# Designing a minibinder against a DUF2188 domain

An arginine, long and positively charged, projects from a strand of this DUF2188 domain-containing protein, beside a stretch of valines and leucines. Our binder is a helical protein of 87 residues.

Target: MSSERYVVLRYRDGWTVNIGADIVSLHPTEAEADQAARLKVEQAREAGRDAVFVGVLNTHTHLEEDR

Starting design: SPVTVEDVERAIRRNYPDPEDRRLLRRALRESMEELKAAGASEDFVNSFLAFFIGIARMFPDDPEHARDIVRKYLRKLLEQAAAAAN

Predicted complex (target, then binder):
Amino acid sequence: MSSERYVVLRYRDGWTVNIGADIVSLHPTEAEADQAARLKVEQAREAGRDAVFVGVLNTHTHLEEDR
Amino acid sequence: SPVTVEDVERAIRRNYPDPEDRRLLRRALRESMEELKAAGASEDFVNSFLAFFIGIARMFPDDPEHARDIVRKYLRKLLEQAAAAAN
């Protein structure tokens, strides 16, 4: 059974929460999108679903902080 | 039906008219496939990644560098999470 893979993407002038490539919500800030994604993962896990938070897949600035 | 590398190449051609943009995304695809092979990724995992790649190409037709960064980071984080779960 495949996992629900939640990602946060910068999109236009806001931030999306995606399951894979499917947009499930849009938020004005990265922090709000991150919080929403983590909540959705928590709720999915409480419902017994296999969900993971992949992360914030940000722009070029995140490549400079490489971890 | 399974998602193939040819499906991703078609999505790149469809969404990126500039040849240099196409080369950038084809390189990202090639590097990703090499990493998936080296990691021993299952067919299902590879298919889900290729579907993701197609979706990102559709979302960001005017920002190929952003699309490249997203698909590369997505794969790297998924492989990191898979390695952590094995321990």

All structures and outcomes here are computed, and none is measured in a laboratory.

At the start, the binder's helix 3 meets that arginine, target R5, through F45 and S48, and reaches target L9, Y11 and I23 through M59. Helix 4 lays Y74 against target V7, V54 and L57. Each variant is built on the best design so far and compared with it, and its changes carry forward only if it does better.

## D69M/Q81Y

Carrying D69M/Q81Y, the binder is predicted to hold the target far more weakly than the starting design does. M69 rests on target N58, where the aspartate only grazed target T59 and H60. Y81 keeps the glutamine's hydrogen bond to the target's F53 backbone and adds contacts with target V52 and V54. These added contacts do not explain the loss.

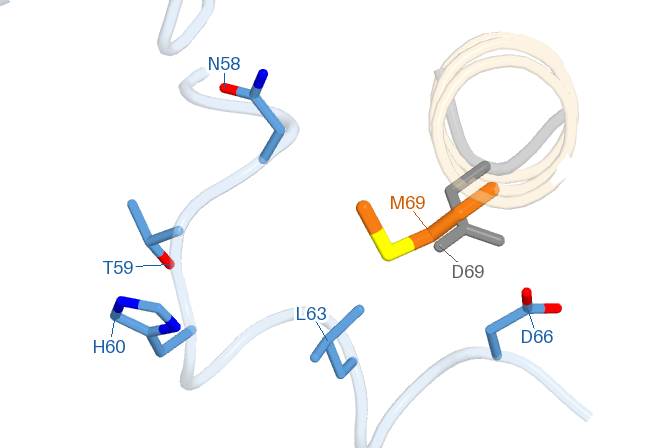
D69M beside target N58, T59 and H60, with the old side chain gray, the new one orange and the target blue. Only one of the repeated predictions is pictured each time, with dashes for its possible hydrogen bonds; the text goes by what most predictions agree on, which may be fewer bonds.

## F45W/G55K

For predicted binding, F45W/G55K is very harmful. F45 lay against target R5 and G55 skimmed target A21, but the variant cannot be placed reliably. Both changes add bulk to helix 3, so crowding is plausible.

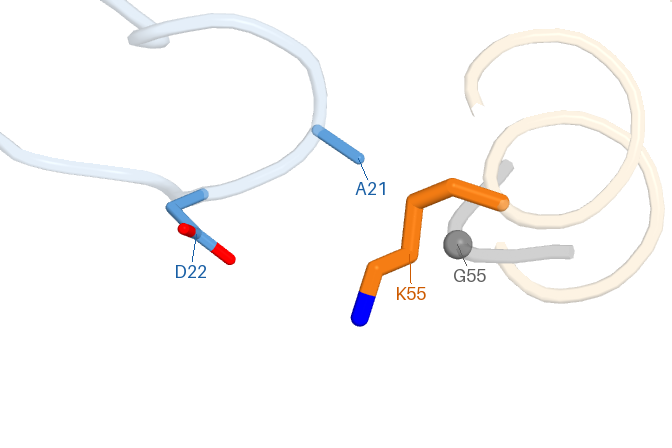
G55K with target A21 and D22.

## G55P/Y74W

Should G55P/Y74W be made, predicted recognition of the target deteriorates sharply. Again no dependable complex emerges. Proline may disrupt helix 3 near target A21, and tryptophan may not fit where Y74 meets target V7, V54 and L57.

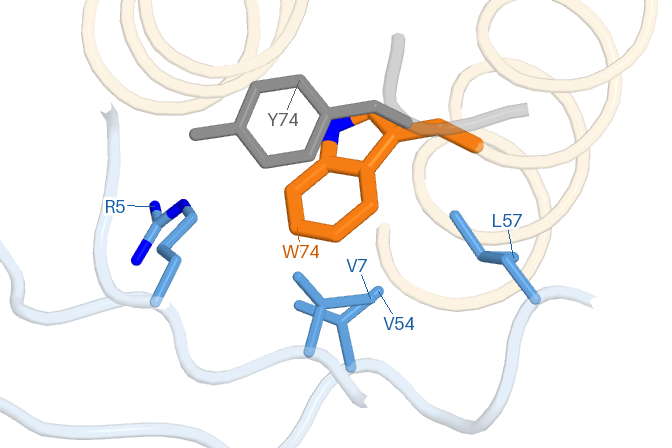
Y74W with target R5, V7, V54 and L57.

## F45I/A51N

Benchmarked against the starting design, F45I/A51N ranks far higher for predicted binding and becomes the best design so far. I45 only brushes target R5, on which the phenylalanine rested. N51 grazes target G20 and A21, where alanine had no stable contact.

The binder shifts, and its D44 now touches target S2 and forms a salt bridge with R5. Binder S48 trades its hydrogen bond to R5 for packing, and Q81 lets go of the target's F53 backbone. The new charge pair may explain the gain, though neither change is tested alone.

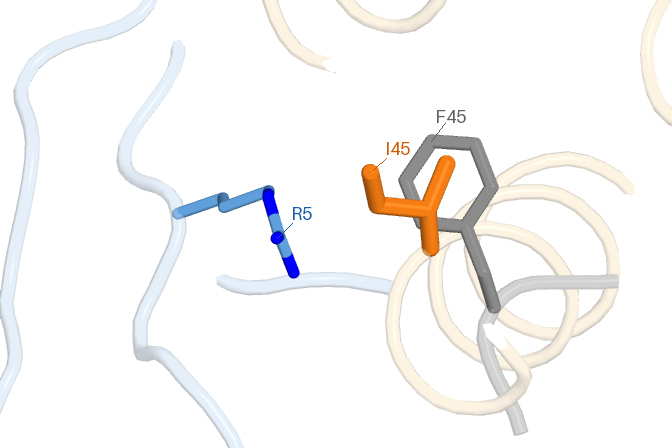
F45I with target R5.

## N51A/K73H

Following N51A/K73H, predicted binding is enhanced, and both changes carry forward. The restored alanine now sits against target G20, and its backbone hydrogen-bonds to that of target A21. H73 keeps the lysine's bond to the target's N58 backbone but leans on L57 instead of T59. Binder I70 leaves target L9. A closer fit at either changed position could be responsible.

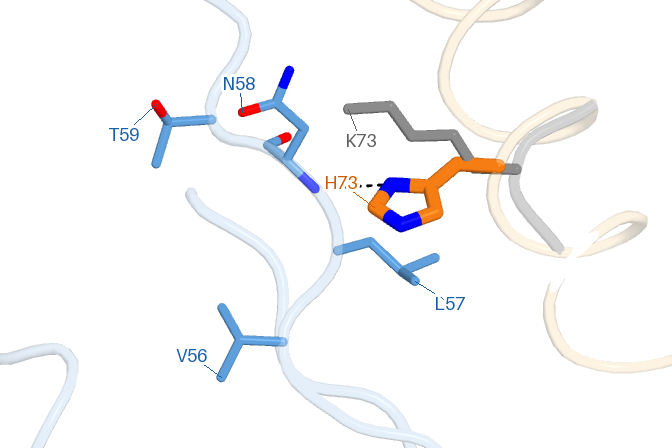
K73H with target V56, L57, N58 and T59.

## L78Y/Q81T

With L78Y/Q81T, the modelled interaction is far weaker than that of the best design so far, and the binder finds no reliable placement. By this stage L78 rests on target R5 and Q81 hydrogen-bonds to it. Tyrosine may crowd the arginine, while threonine may be too short to reach it.

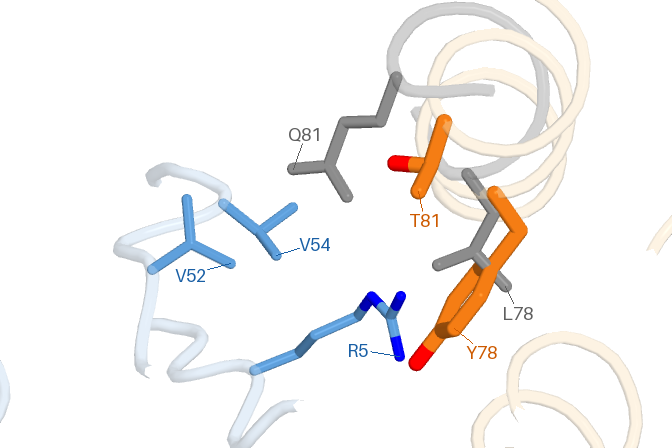
Q81T and L78Y laid onto the earlier design's pose, with target R5, V52 and V54.

## D44T/S48W

D44T/S48W is very damaging to predicted binding. D44 touched target S2, hydrogen-bonded to the S3 backbone and paired with R5, whereas neutral T44 holds nothing steadily. W48 spreads over target S3 as well as R5, but binder A51 leaves target G20 and binder F52 leaves V7 and L9. The extra surface apparently cannot repay these losses.

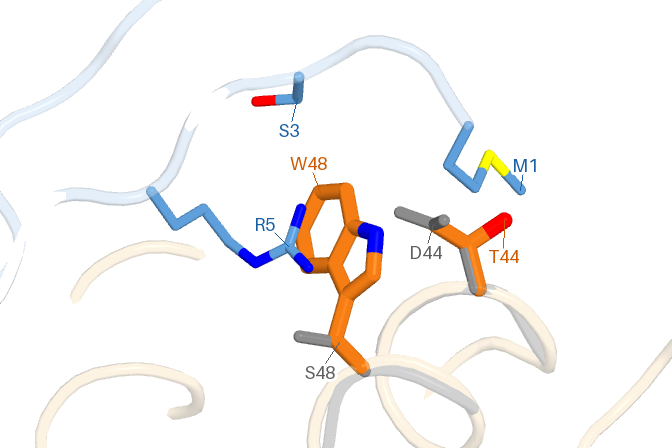
D44T and S48W with target M1, S3 and R5, the old binder laid onto the new pose.

## D69A/Q81E

If D69A/Q81E is made, recognition is expected to improve, making this the best design so far. A69 gives up only a glancing contact with target H60. E81 turns the glutamine's hydrogen bond with target R5 into a salt bridge, adding charge with almost no change of shape. The arginine now has an acidic partner on each of helices 3 and 4, a likely source of the gain.

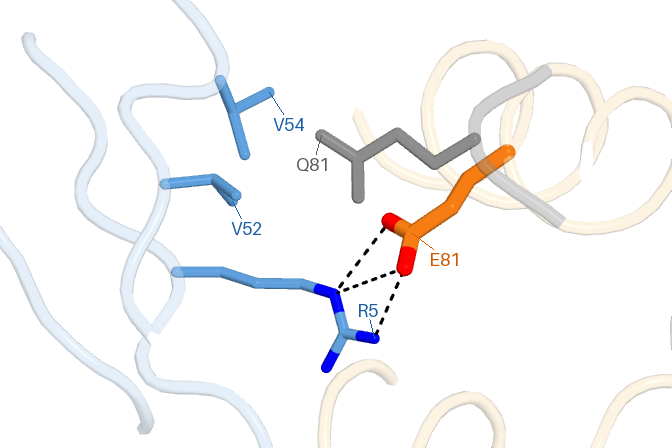
Q81E with target R5, V52 and V54.

## M59W/R76H

Against the best design so far, M59W/R76H ranks far lower for predicted binding. W59 keeps methionine's contacts with target L9, Y11 and I23 and adds N18. Neither residue at binder position 76 engages the target steadily. The contacts leave the drop unexplained, though a rigid ring may fit less easily than a flexible chain.

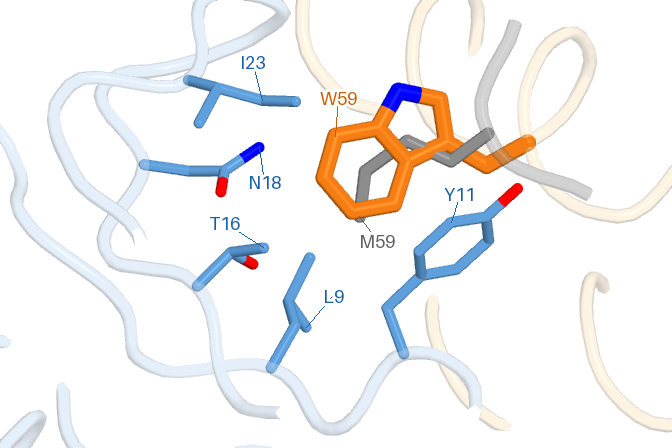
M59W with target L9, Y11, N18 and I23.

## M59V/E81W

After M59V/E81W, predicted binding is greatly reduced, with no trustworthy pose. Short, branched valine probably cannot span target L9, Y11 and I23 as methionine does, and tryptophan has no charge to pair with target R5.

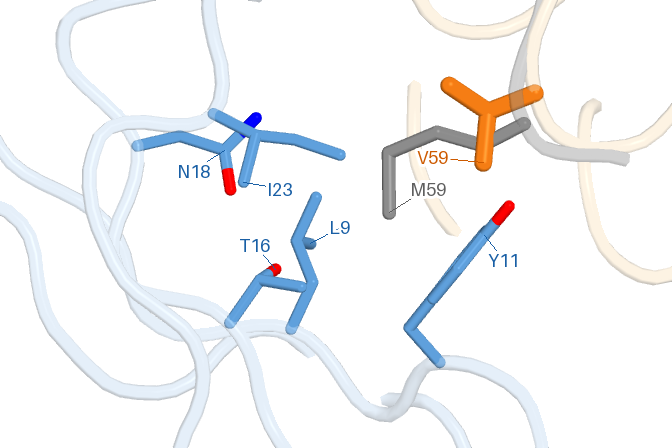
M59V with target L9, Y11 and I23.

## A51G/E81Q

Carrying A51G/E81Q, the binder forms a far weaker predicted interaction. G51 lacks the methyl group that rested on target G20 and merely skims A21, which binder I54 also leaves. Q81 only brushes target R5, F53 and V54. Losing the salt bridge may matter, as may glycine's tendency to loosen a helix.

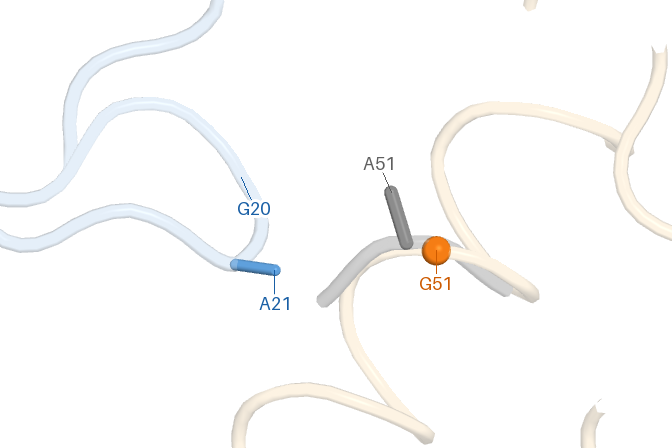
A51G with target G20 and A21.

## D44T/S48Y

For modelled binding, D44T/S48Y is severely harmful. T44 gives up the aspartate's hold on target S2, S3 and R5, and just grazes M1. Y48 stays against R5 and hydrogen-bonds to the target's M1 backbone, while binder Y74 gains a bond to R5. Helix 3, however, loses contacts with target L9, G20 and A21. Neutral hydrogen bonds seem a poor trade for that packing and the charge pair.

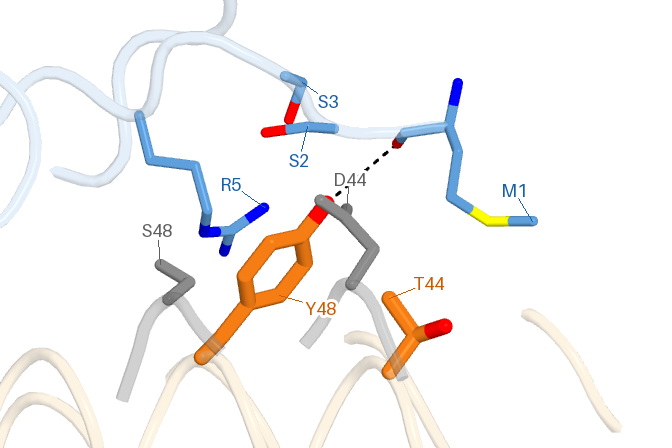
S48Y and D44T with target M1, S2, S3 and R5.

## M59Q/A69F

Should M59Q/A69F be made, predicted recognition stays about the same, so neither change is kept. Q59 retains target Y11 and I23 and exchanges L9 for hydrogen bonds to T16 and N18. F69 reaches target H62 and D66, where alanine held nothing. Glutamine, flexible and similar in length to methionine, may suit this partly polar patch, although F69 could be masking a cost.

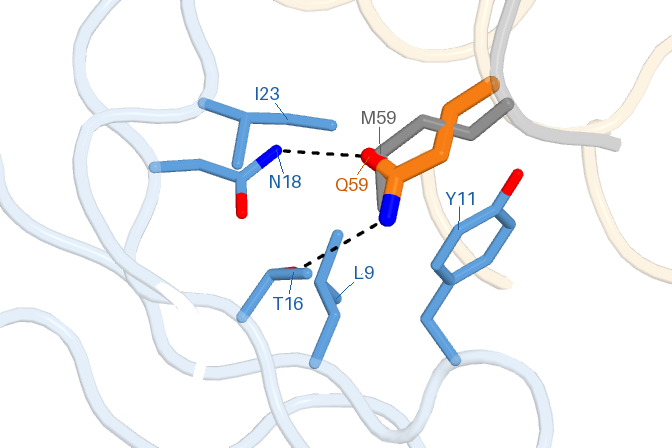
M59Q with target L9, Y11, T16, N18 and I23.

## A51S/E81A

Compared with the best design so far, A51S/E81A ranks lower for predicted binding. S51 replaces alanine's packing on target G20 with a hydrogen bond to the A21 backbone, and binder I54 loses A21. A81 no longer reaches target R5. The new bond apparently falls short of replacing the packing and the salt bridge.

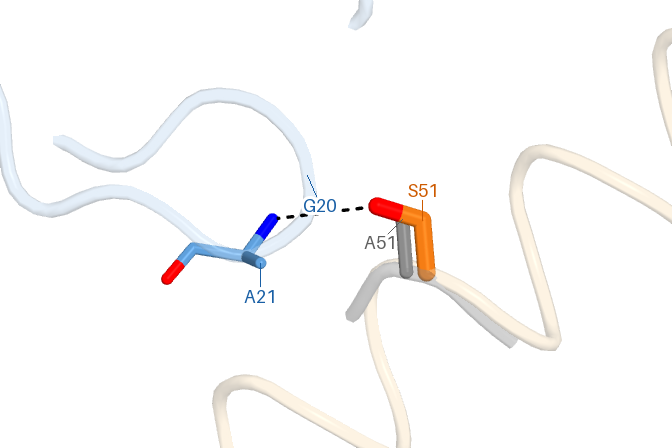
A51S with target G20 and A21.

## M59H/H73F

Following M59H/H73F, computed binding is reduced. H59 keeps target I23 and hydrogen-bonds to Y11 and A21, but lacks methionine's packing on L9 and Y11. F73 adds target V56 to the histidine's contact with L57. Meanwhile binder Y74 loses target V7 and L57, so the rearranged hydrophobic contacts may fit less well.

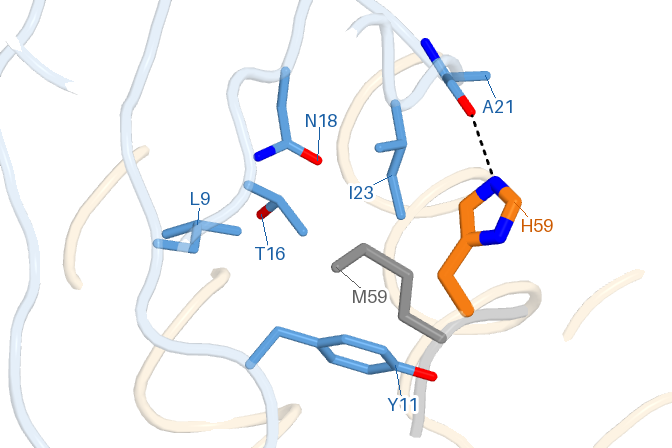
M59H with target L9, Y11, A21 and I23.

## R68Q/E81R

With R68Q/E81R, the predicted interaction is far weaker than that of the best design so far. Q68 drops the arginine's faint contact with target D66. R81 lies on target V52 instead of pairing with R5, and helix 3 loses contacts with target L9, G20 and A21. Repulsion between R81 and the target's arginine is a reasonable suspect.

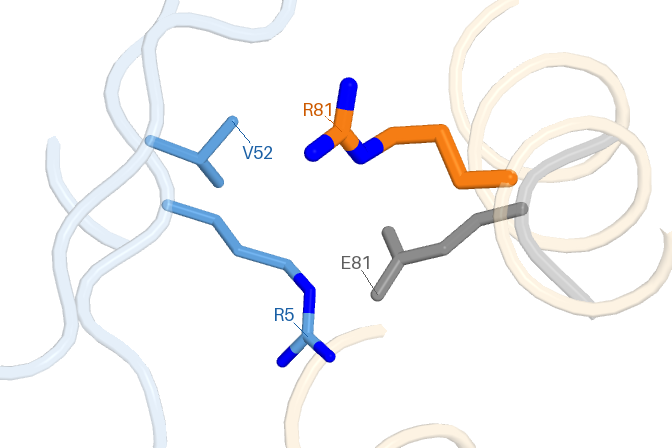
E81R with target R5 and V52.

## D44L/K77R

D44L/K77R does great harm to predicted binding. R77 stays against target V54, as lysine did, and adds a hydrogen bond to its backbone. Nonpolar L44, however, keeps none of the aspartate's contacts with target S2, S3 and R5, and binder S48 also leaves R5. Like the threonine variants, this suggests that position 44 needs its charge.

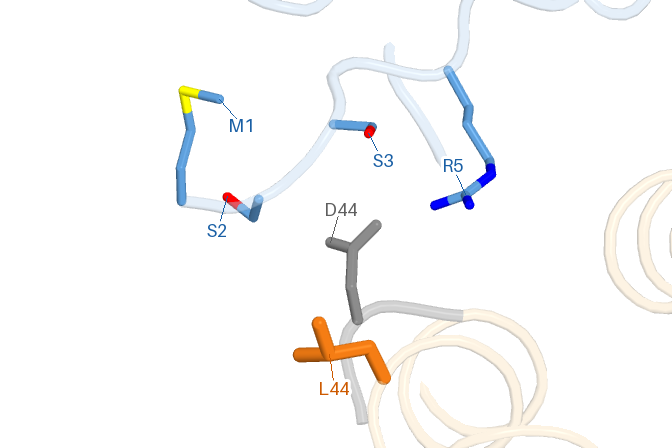
D44L with target M1, S2, S3 and R5.

## R68K/E81R

If R68K/E81R is made, recognition is expected to deteriorate sharply. K68 loses the light touch on target D66, and R81 again settles on target V52 with no salt bridge to R5. Keeping a positive charge at binder position 68 brings no rescue, which points to the charge reversal at 81.

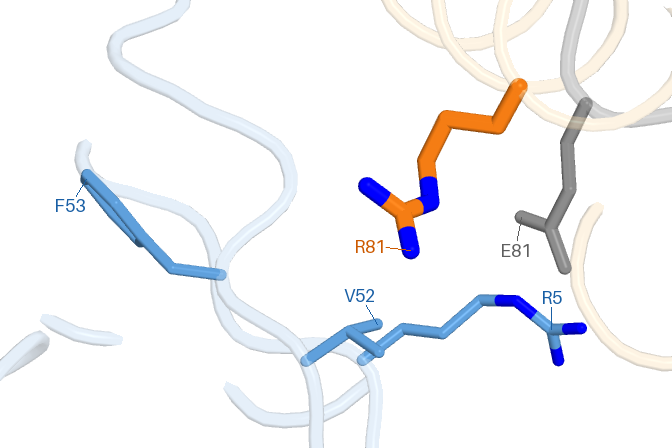
E81R with target R5, V52 and F53.

## What this target wants

The best design overall is the one reached with D69A/Q81E. It differs from the start by F45I/D69A/K73H/Q81E and is predicted to bind far better, with a confidently modelled interface.

Final design: SPVTVEDVERAIRRNYPDPEDRRLLRRALRESMEELKAAGASEDIVNSFLAFFIGIARMFPDDPEHARAIVRHYLRKLLEEAAAAAN

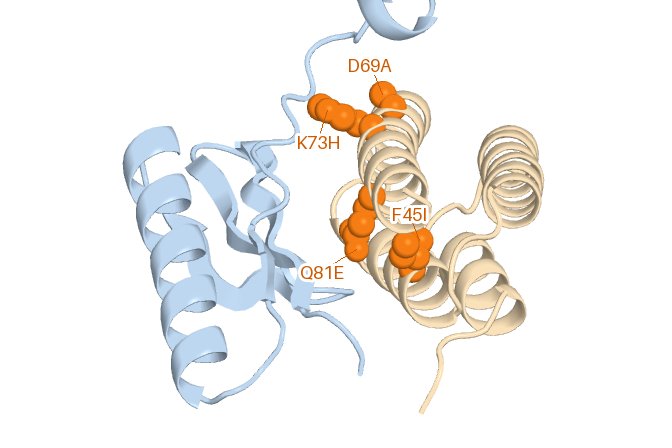
The final complex, with the target pale blue, the binder pale orange and side chains that differ from the start as orange spheres.

The predictions favor two acidic binder residues, D44 and E81, around target R5, with a small S48 alongside. They favor alanine at binder position 51 against target G20, and a long, flexible residue at 59 against target Y11 and I23, whether methionine or possibly glutamine.

In the favored model, binder F52 and Y74 cover the hydrophobic patch formed by target V7, L9, V54 and L57, helped by H73 and K77. At the edges, binder I54 meets target A21, F60 meets Y11, and H66 and I70 hold T59.

Since changes come in pairs, individual effects remain inferences. Still, the predictions argue against removing either acid, placing a positive charge at binder position 81, putting large aromatics at 48, or using rings or valine at 59. Added contacts often accompany weaker predicted binding, so judge each one by what it displaces.